The surface this binder covers on the DUF3343 domain-containing protein of Treponema pedis is made of a helix, neighbouring strands with hydrophobic side chains, and loops rich in serine and glycine.

Target sequence: MNTEVFAIFSFSSSHYAIAAEIAVKGKEEARLIPLPPEISAGCGLVLRVKEDAVKNTAELLNGAEIPYEEIYKLTVENKKRIAEKYDLL

Starting minibinder, 71 residues: SNRKEEIRQIYFMYYNKLQNMIEEILAESGDGELSEETEAEVRSVKKAMRDLVREMEKKLKEAEEEEAALQ

Computed backbone of the complex, before any changes:
């Protein structure tokens, strides 16, 4: 039984998504992935990070002035993927 | 170089990055028939590439209009 939990950031445009990966890679484990079909966003790319990196990633993006739309929790269980909106308490 | 050339260079870099992403997705799938999931992934990246080109064209047009307004 393997369950992994990631966070993904969505963007309004492709250049923001690409700039986000550039700004975060090397500081957190981050990569661009195609937009999951369950999610609606302006861009077909999202930035995936480990769940425990959400706050640092948001801080890096804000510091670089890269706007993002939403953050989602991505749960991967037995090759099934579930995406749900992430609340930053 | 001028402002338009800077825009082209930045967007060329973005476009190449997305092209490499498609190549990686296809390499992971193997040969022959692509799964529906893989096809959806490629479509999402291709949409992002089309949006990128449209955004570049808009920025180039804005830059040209700004140059004309200064004359």
């Amino acid at each position: 039984m393997n369950t992994e939990v990631f966070a993904i950031f969505s963007f309004s445009s492709s250049h923001y998504a690409i700039a986000a990966e550039i700004a975060v890679k090397g500081k957190e484990e981050a990569r661009l992935i195609p937009l999951p079909p369950e999610i609606s966003a302006g861009c077909g790319l999202v930035l995936r990070v480990k769940e425990d990196a959400v706050k640092n990633t948001a801080e890096l993006l804000n510091g670089a002035e890269i706007p993002y739309e939403e953050i989602y929790k991505l749960t991967v269980e037995n090759k099934k993927r579930i995406a749900e909106k992430y609340d930053l308490l | 170089s001028n402002r338009k050339e800077e825009i082209r260079q930045i967007y060329f870099m973005y476009y190449n990055k997305l092209q490499n992403m498609i190549e990686e997705i296809l390499a992971e799938s193997g040969d022959g028939e692509l799964s529906e999931e893989t096809e959806a992934e490629v479509r999402s990246v291709k949409k992002a590439m089309r949006d990128l080109v449209r955004e570049m064209e808009k920025k180039l047009k804005e830059a040209e209009e700004e140059e004309a307004a200064l004359q």

Two binder helices meet this surface. The first lays Y14, K17, L18 and M21 across the target's H15, I18, E21, L32 and L45. The second, from E41 to E55, runs from target P34 past G44 to S14 and H15. All structures and binding outcomes here are computed, not measured. Replacements are always in the binder, and each design is made from, and compared with, the current lead.

Problem: Are I10→L and D51→N together expected to enhance or reduce affinity?

Solution: They are expected to enhance it. Position 10 makes no lasting contact either way. D51 only grazes target S14 and G42, whereas N51 hydrogen bonds to both the side chain and backbone of S14. Binder S44 also gains a hydrogen bond to the backbone of target L35. An amide can donate as well as accept hydrogen bonds, which may suit this site, though neither replacement is tested alone. Both carry forward into the current lead.

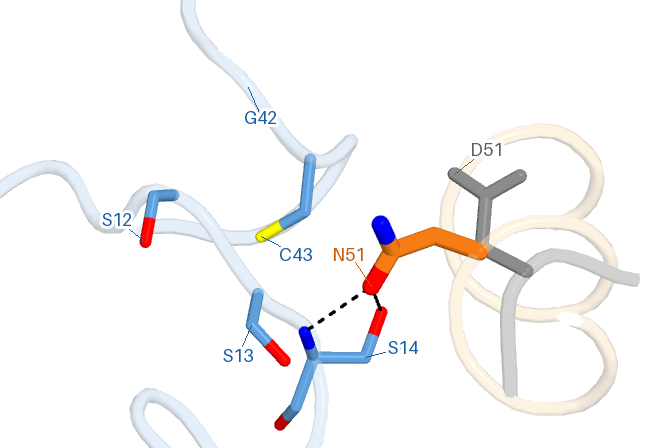
D51→N beside target S12, S13, S14, G42 and C43, with the old side chain gray, the new one orange and target residues blue. In every panel, a dashed line is a polar contact in that particular model; the text goes by what most predictions agree on, which may be fewer bonds.

Problem: True or false: L18→I with L52→K strengthens predicted binding.

Solution: False; predicted binding gets far weaker, and the binder cannot be placed reliably. In the current lead, L18 rests on target I18 and L45, and L52 on target S14 and H15. Reshaping one hydrophobic contact while putting a charge into the other probably spoils the fit.

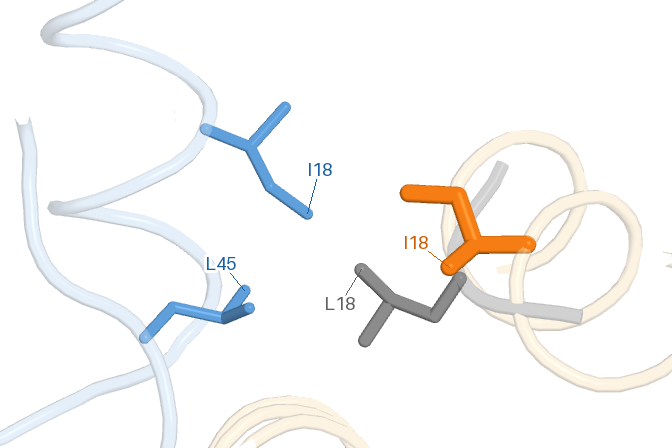
L18→I with target I18 and L45.

Problem: Is modelled binding better after Y14→E, or not?

Solution: Far better, in the model. The tyrosine lies against target H15 and I18; glutamate keeps both contacts and adds a hydrogen bond to H15. The second helix also gains hydrogen bonds to the target's backbone: K47 to G42, the backbone of A48 to C43, and N51 to S12. A slimmer side chain that pairs with histidine may let the whole binder settle closer. E14 joins the current lead.

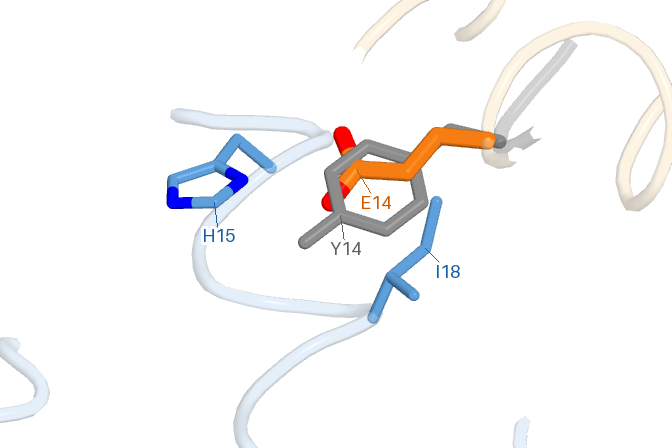
Y14→E with target H15 and I18.

Problem: What is the expected affinity change for M13→L with E57→K?

Solution: None to speak of. Neither position holds the target before or after, which probably explains why even a charge reversal is tolerated. The current lead stays.

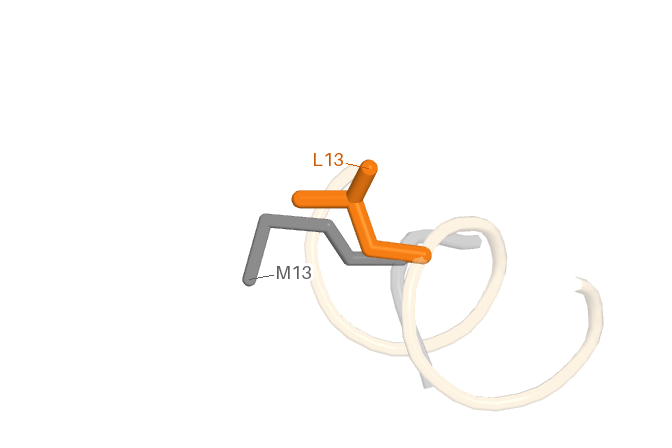
M13→L, with no target residue near enough to draw.

Problem: With E39→K, is predicted binding tightened or loosened?

Solution: Greatly loosened, by the look of the prediction, which finds no dependable bound arrangement. Binder E39 has no steady partner on the target, so contacts do not explain the loss.

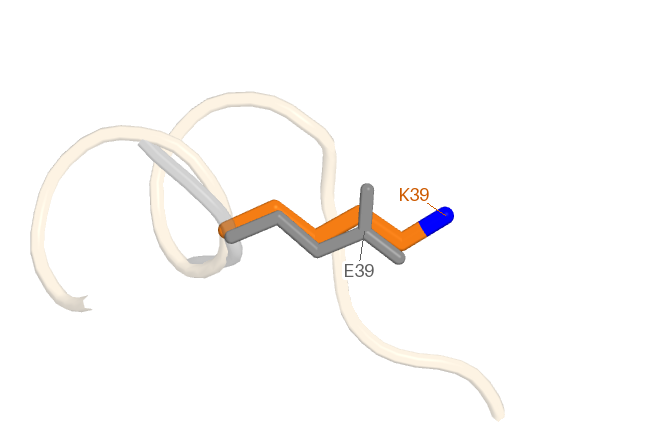
E39→K, with no target residue in drawing range.

Problem: Is E65→A bad news for binding?

Solution: No, the prediction is neutral. Neither glutamate nor alanine engages the target from this spot late in the second helix, and the replacement is not kept.

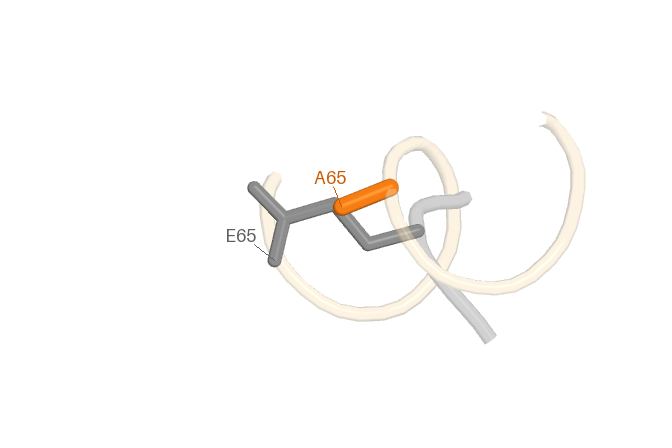
E65→A, with no target residue close enough to show.

Problem: Is D31→G with E41→Q expected to be affinity-enhancing or affinity-reducing?

Solution: Expected to be strongly reducing. Binder loop position 31 has no stable contact in either form. E41 sits against target P34, but Q41 lets go, the binder shifts, and the hydrogen bonds from K47 and A48 to the backbone of target G42 and C43 disappear. This design alone cannot separate the two replacements.

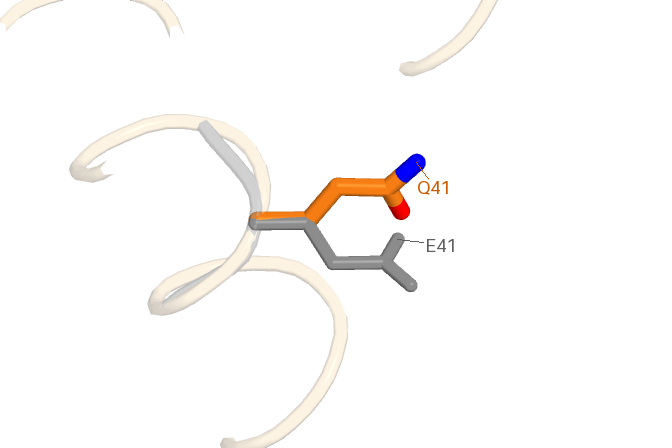
E41→Q, with no target residue near enough to draw.

Problem: True or false: E41→Q alone strengthens modelled binding.

Solution: False; modelled binding is far weaker. Again the contact with target P34 goes, the binder moves, and the bonds to target G42 and C43 break. This replacement is therefore enough without D31→G. Glutamine is nearly the same size as glutamate, which suggests that the charge matters.

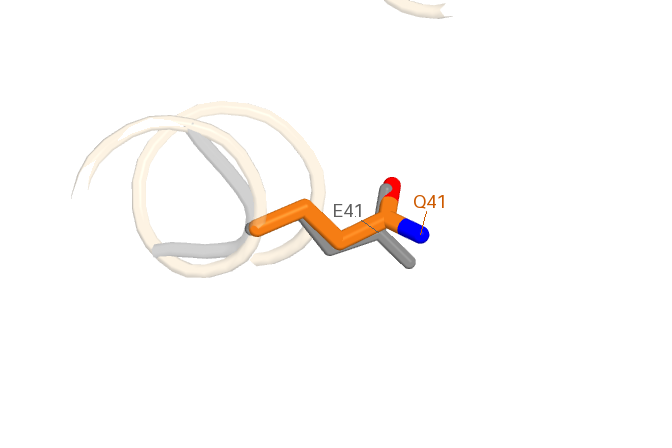
E41→Q as a single replacement, with no target residue in drawing range.

Problem: Is binding better after E41→Q with R43→A, or not?

Solution: Not better; it is predicted to be far worse. Position 43 has no lasting contact either way. Here Q41 stays against target P34, yet the bonds to target G42 and C43 are still lost. Touching the proline is apparently only part of what glutamate provides.

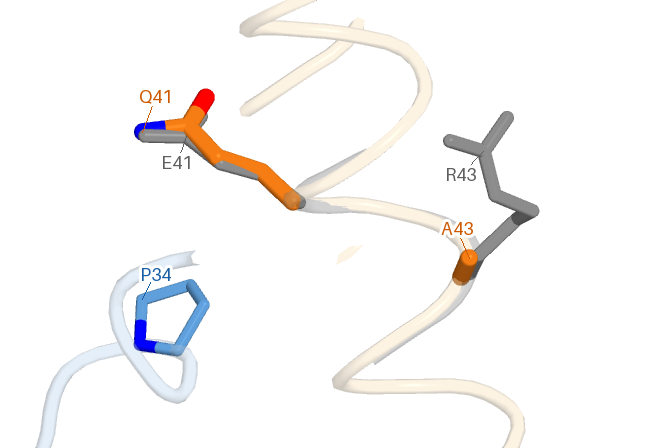
E41→Q and R43→A with target P34.

Problem: What affinity change is expected for A40→S?

Solution: Essentially none. Alanine makes no steady contact, and serine only brushes target P37, probably too lightly to matter. The current lead keeps A40.

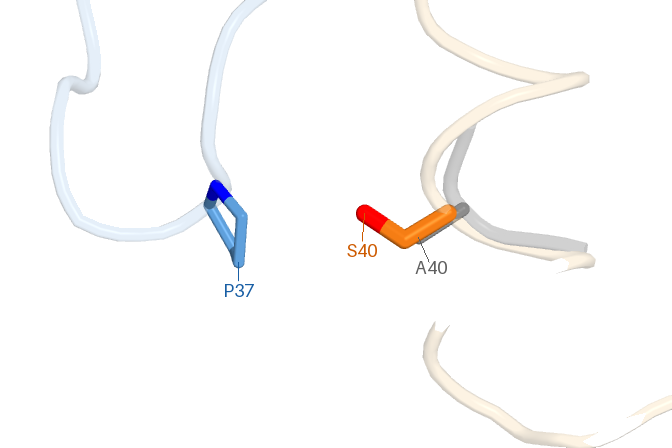
A40→S with target P37.

Problem: With L18→S and E41→R, does binding tighten or loosen?

Solution: It loosens sharply in the model, and no trustworthy complex emerges. Serine is small and polar, a poor substitute for leucine against target I18 and L45, while arginine reverses the charge beside target P34. Either could be responsible.

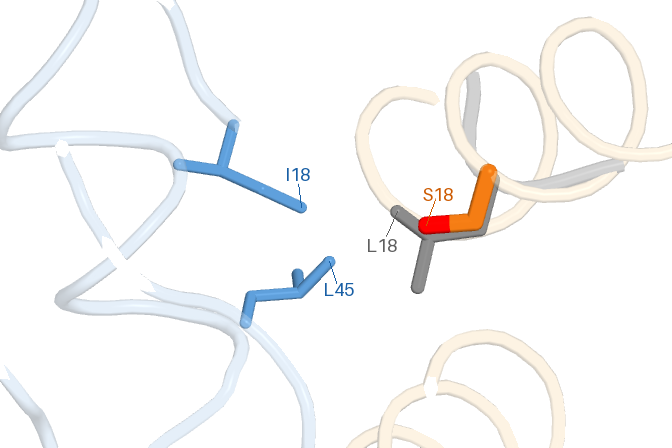
L18→S with target I18 and L45.

Problem: Do E41→W and N51→T spell trouble for binding?

Solution: Yes, predicted binding suffers badly. Tryptophan spreads beyond target P34 to P36, P37 and R81, but threonine merely skims target S14 and C43, without asparagine's hydrogen bonds. The binder shifts, and its E14 leaves target H15 and comes near the like charge of target E21. Broader packing at one end apparently cannot make up for the polar contacts lost at the other.

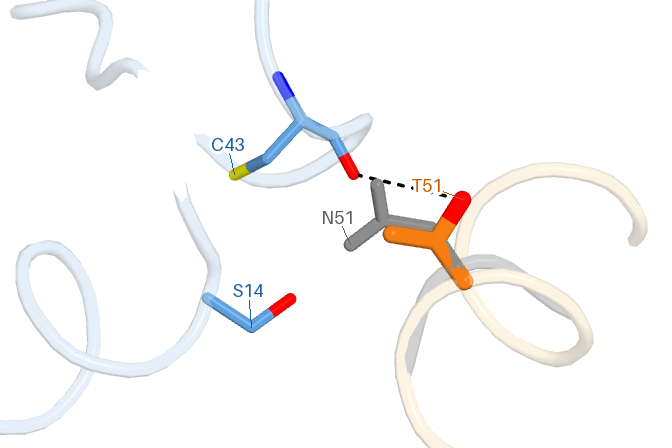
N51→T with target S14 and C43.

Problem: Is E62→Q expected to enhance affinity or reduce it?

Solution: It is expected to do neither. Position 62 has no persistent target contact with or without its charge, and the current lead is unchanged.

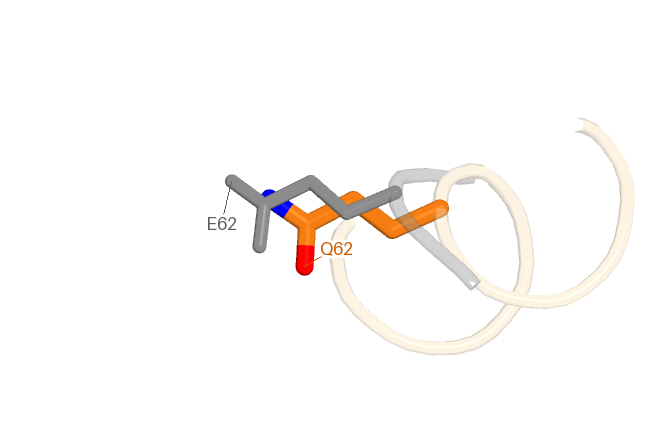
E62→Q, with no target residue close enough to show.

Problem: True or false: L18→V with A48→V strengthens computed binding.

Solution: False; computed binding gets weaker. The shorter V18 scarcely reaches target I18 and L45. V48 still lies on target G44 and L45 but lacks alanine's backbone hydrogen bonds to target S14 and C43, and binder K47 and N51 lose bonds to the target's backbone too. A branched side chain may hold the helix away from the loop. New contacts, including a salt bridge from binder E28 to target R31, do not rescue the pair.

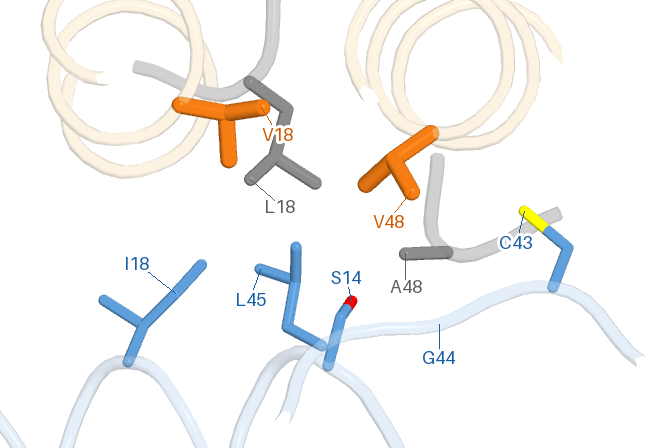
A48→V and L18→V with target S14, I18, C43, G44 and L45.

Problem: Is binding better after K17→P and L52→N, or not?

Solution: Not better. It is predicted to be much worse, with no reliable placement. Binder K17 lies on target I18 and forms a salt bridge with target E21; proline cannot make that bridge and tends to disrupt helices. Asparagine also puts a polar group where leucine covers target S14 and H15.

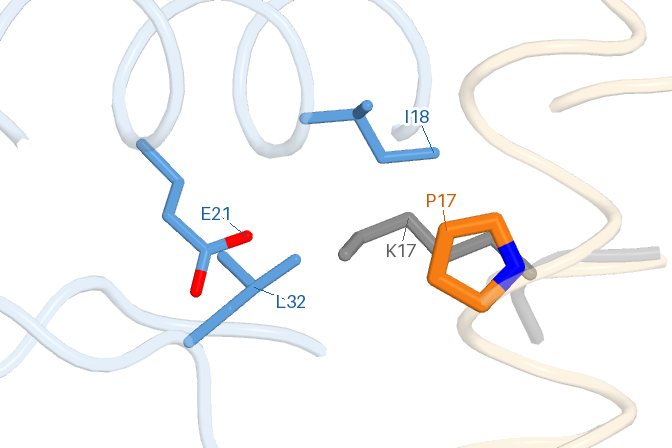
K17→P with target I18, E21 and L32.

Problem: What is the expected affinity change for E14→L with S44→D?

Solution: A large predicted decrease, leaving the bound position uncertain. Leucine cannot make glutamate's hydrogen bond to target H15, and aspartate brings bulk and charge where serine fits against target L35 and G44. Both are plausible causes.

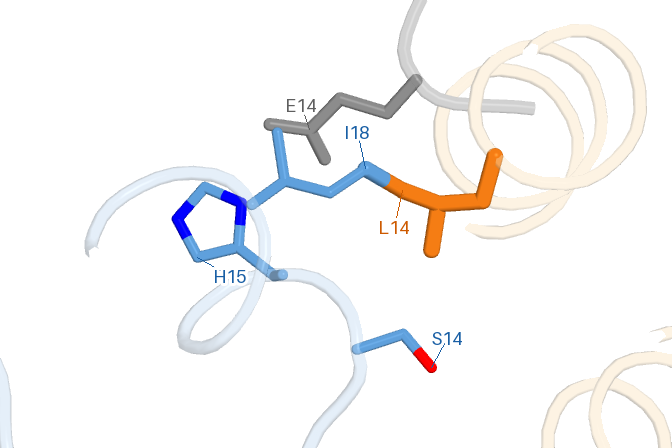
E14→L with target S14, H15 and I18.

Problem: With E41→N, is binding tightened or loosened?

Solution: Much loosened, going by the model. The shorter, neutral side chain hardly reaches target P34, and binder K17 loses its contact with target I18. Both reach and charge may count at position 41.

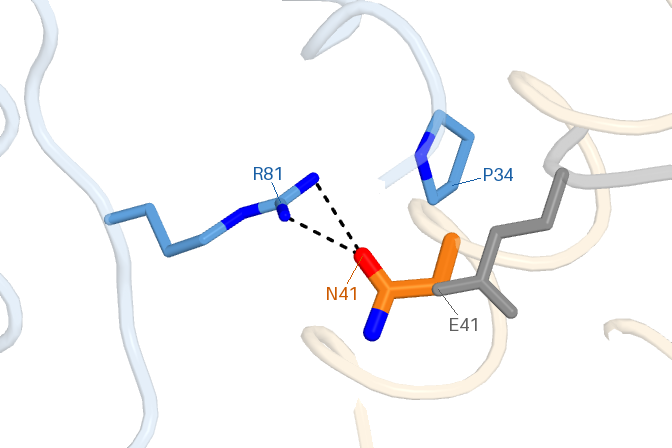
E41→N with target P34 and R81.

Problem: Are N51→M and L52→N bad news for binding?

Solution: Yes, predicted binding falls steeply, and no convincing complex forms. Methionine cannot reproduce the hydrogen bonds from N51 to target S12 and S14, while asparagine gives up leucine's hydrophobic cover of target S14 and H15. The site seems to prefer polar at 51 and hydrophobic at 52, though their shares cannot be separated.

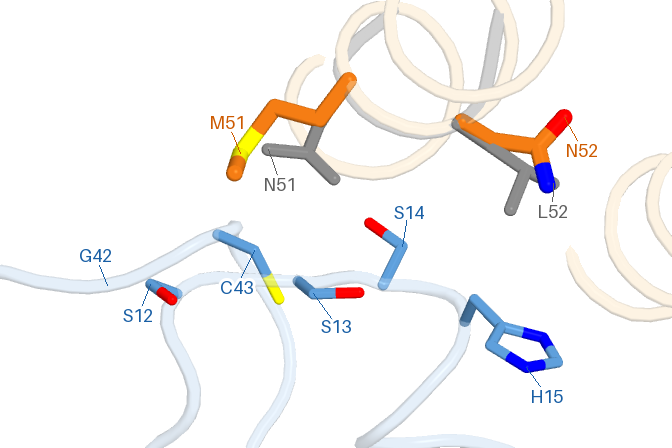
N51→M and L52→N with target S12, S13, S14, H15, G42 and C43.

Problem: True or false: E55→Q strengthens predicted binding.

Solution: False; predicted binding is far weaker, and the binder finds no settled position. In the current lead, E55 rests against target S13 and hydrogen bonds to it. Glutamine can also form hydrogen bonds, so the loss suggests a need for the charged carboxylate, a stronger acceptor.

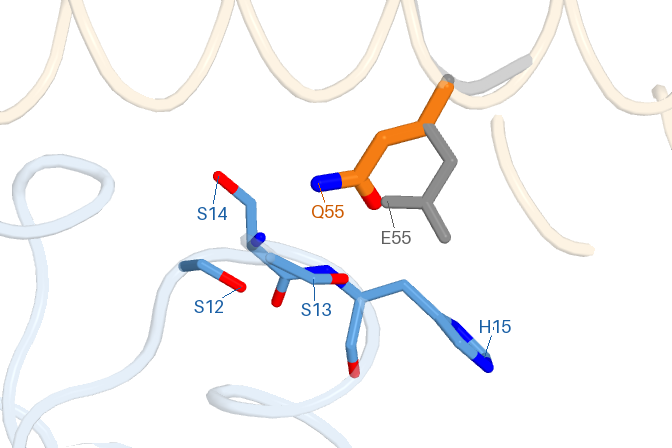
E55→Q with target S12, S13, S14 and H15.

The best design overall carries I10→L, Y14→E and D51→N. It has a confidently modelled interface and is predicted to bind far better than the start.

Final sequence: SNRKEEIRQLYFMEYNKLQNMIEEILAESGDGELSEETEAEVRSVKKAMRNLVREMEKKLKEAEEEEAALQ

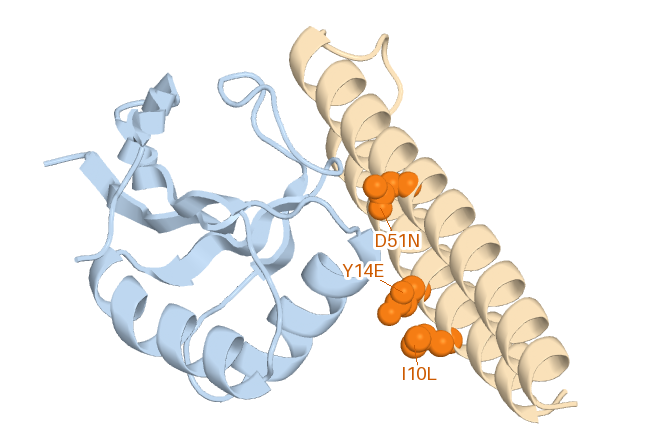
The whole final complex, with the target pale blue, the binder pale orange and side chains that differ from the start as orange spheres.

The predictions favor a hydrophobic centre bordered by hydrogen bonds. On the binder's first helix, that means glutamate at 14 for target H15, lysine at 17 for target E21, leucine at 18 for target I18 and L45, and methionine at 21 for target L45. On the second, they favor E41 and V45 over target P34, small residues at 44 and 48 against target G44, and K47 reaching the backbone of target G42. Binder N51, L52 and E55 then offer an amide, a hydrophobic side chain and a carboxylate to target S12 through H15.

Single replacements give the clearest support to the binder's glutamates at 14, 41 and 55; the other preferences rest on paired replacements or on contacts alone. The predictions argue against neutral amides at 41 or 55, and against lysine at 39 despite its lack of contacts. Less directly, they discourage shrinking or reshaping L18, enlarging S44 or A48, removing the amide at 51, making 52 polar, or putting proline in the first helix.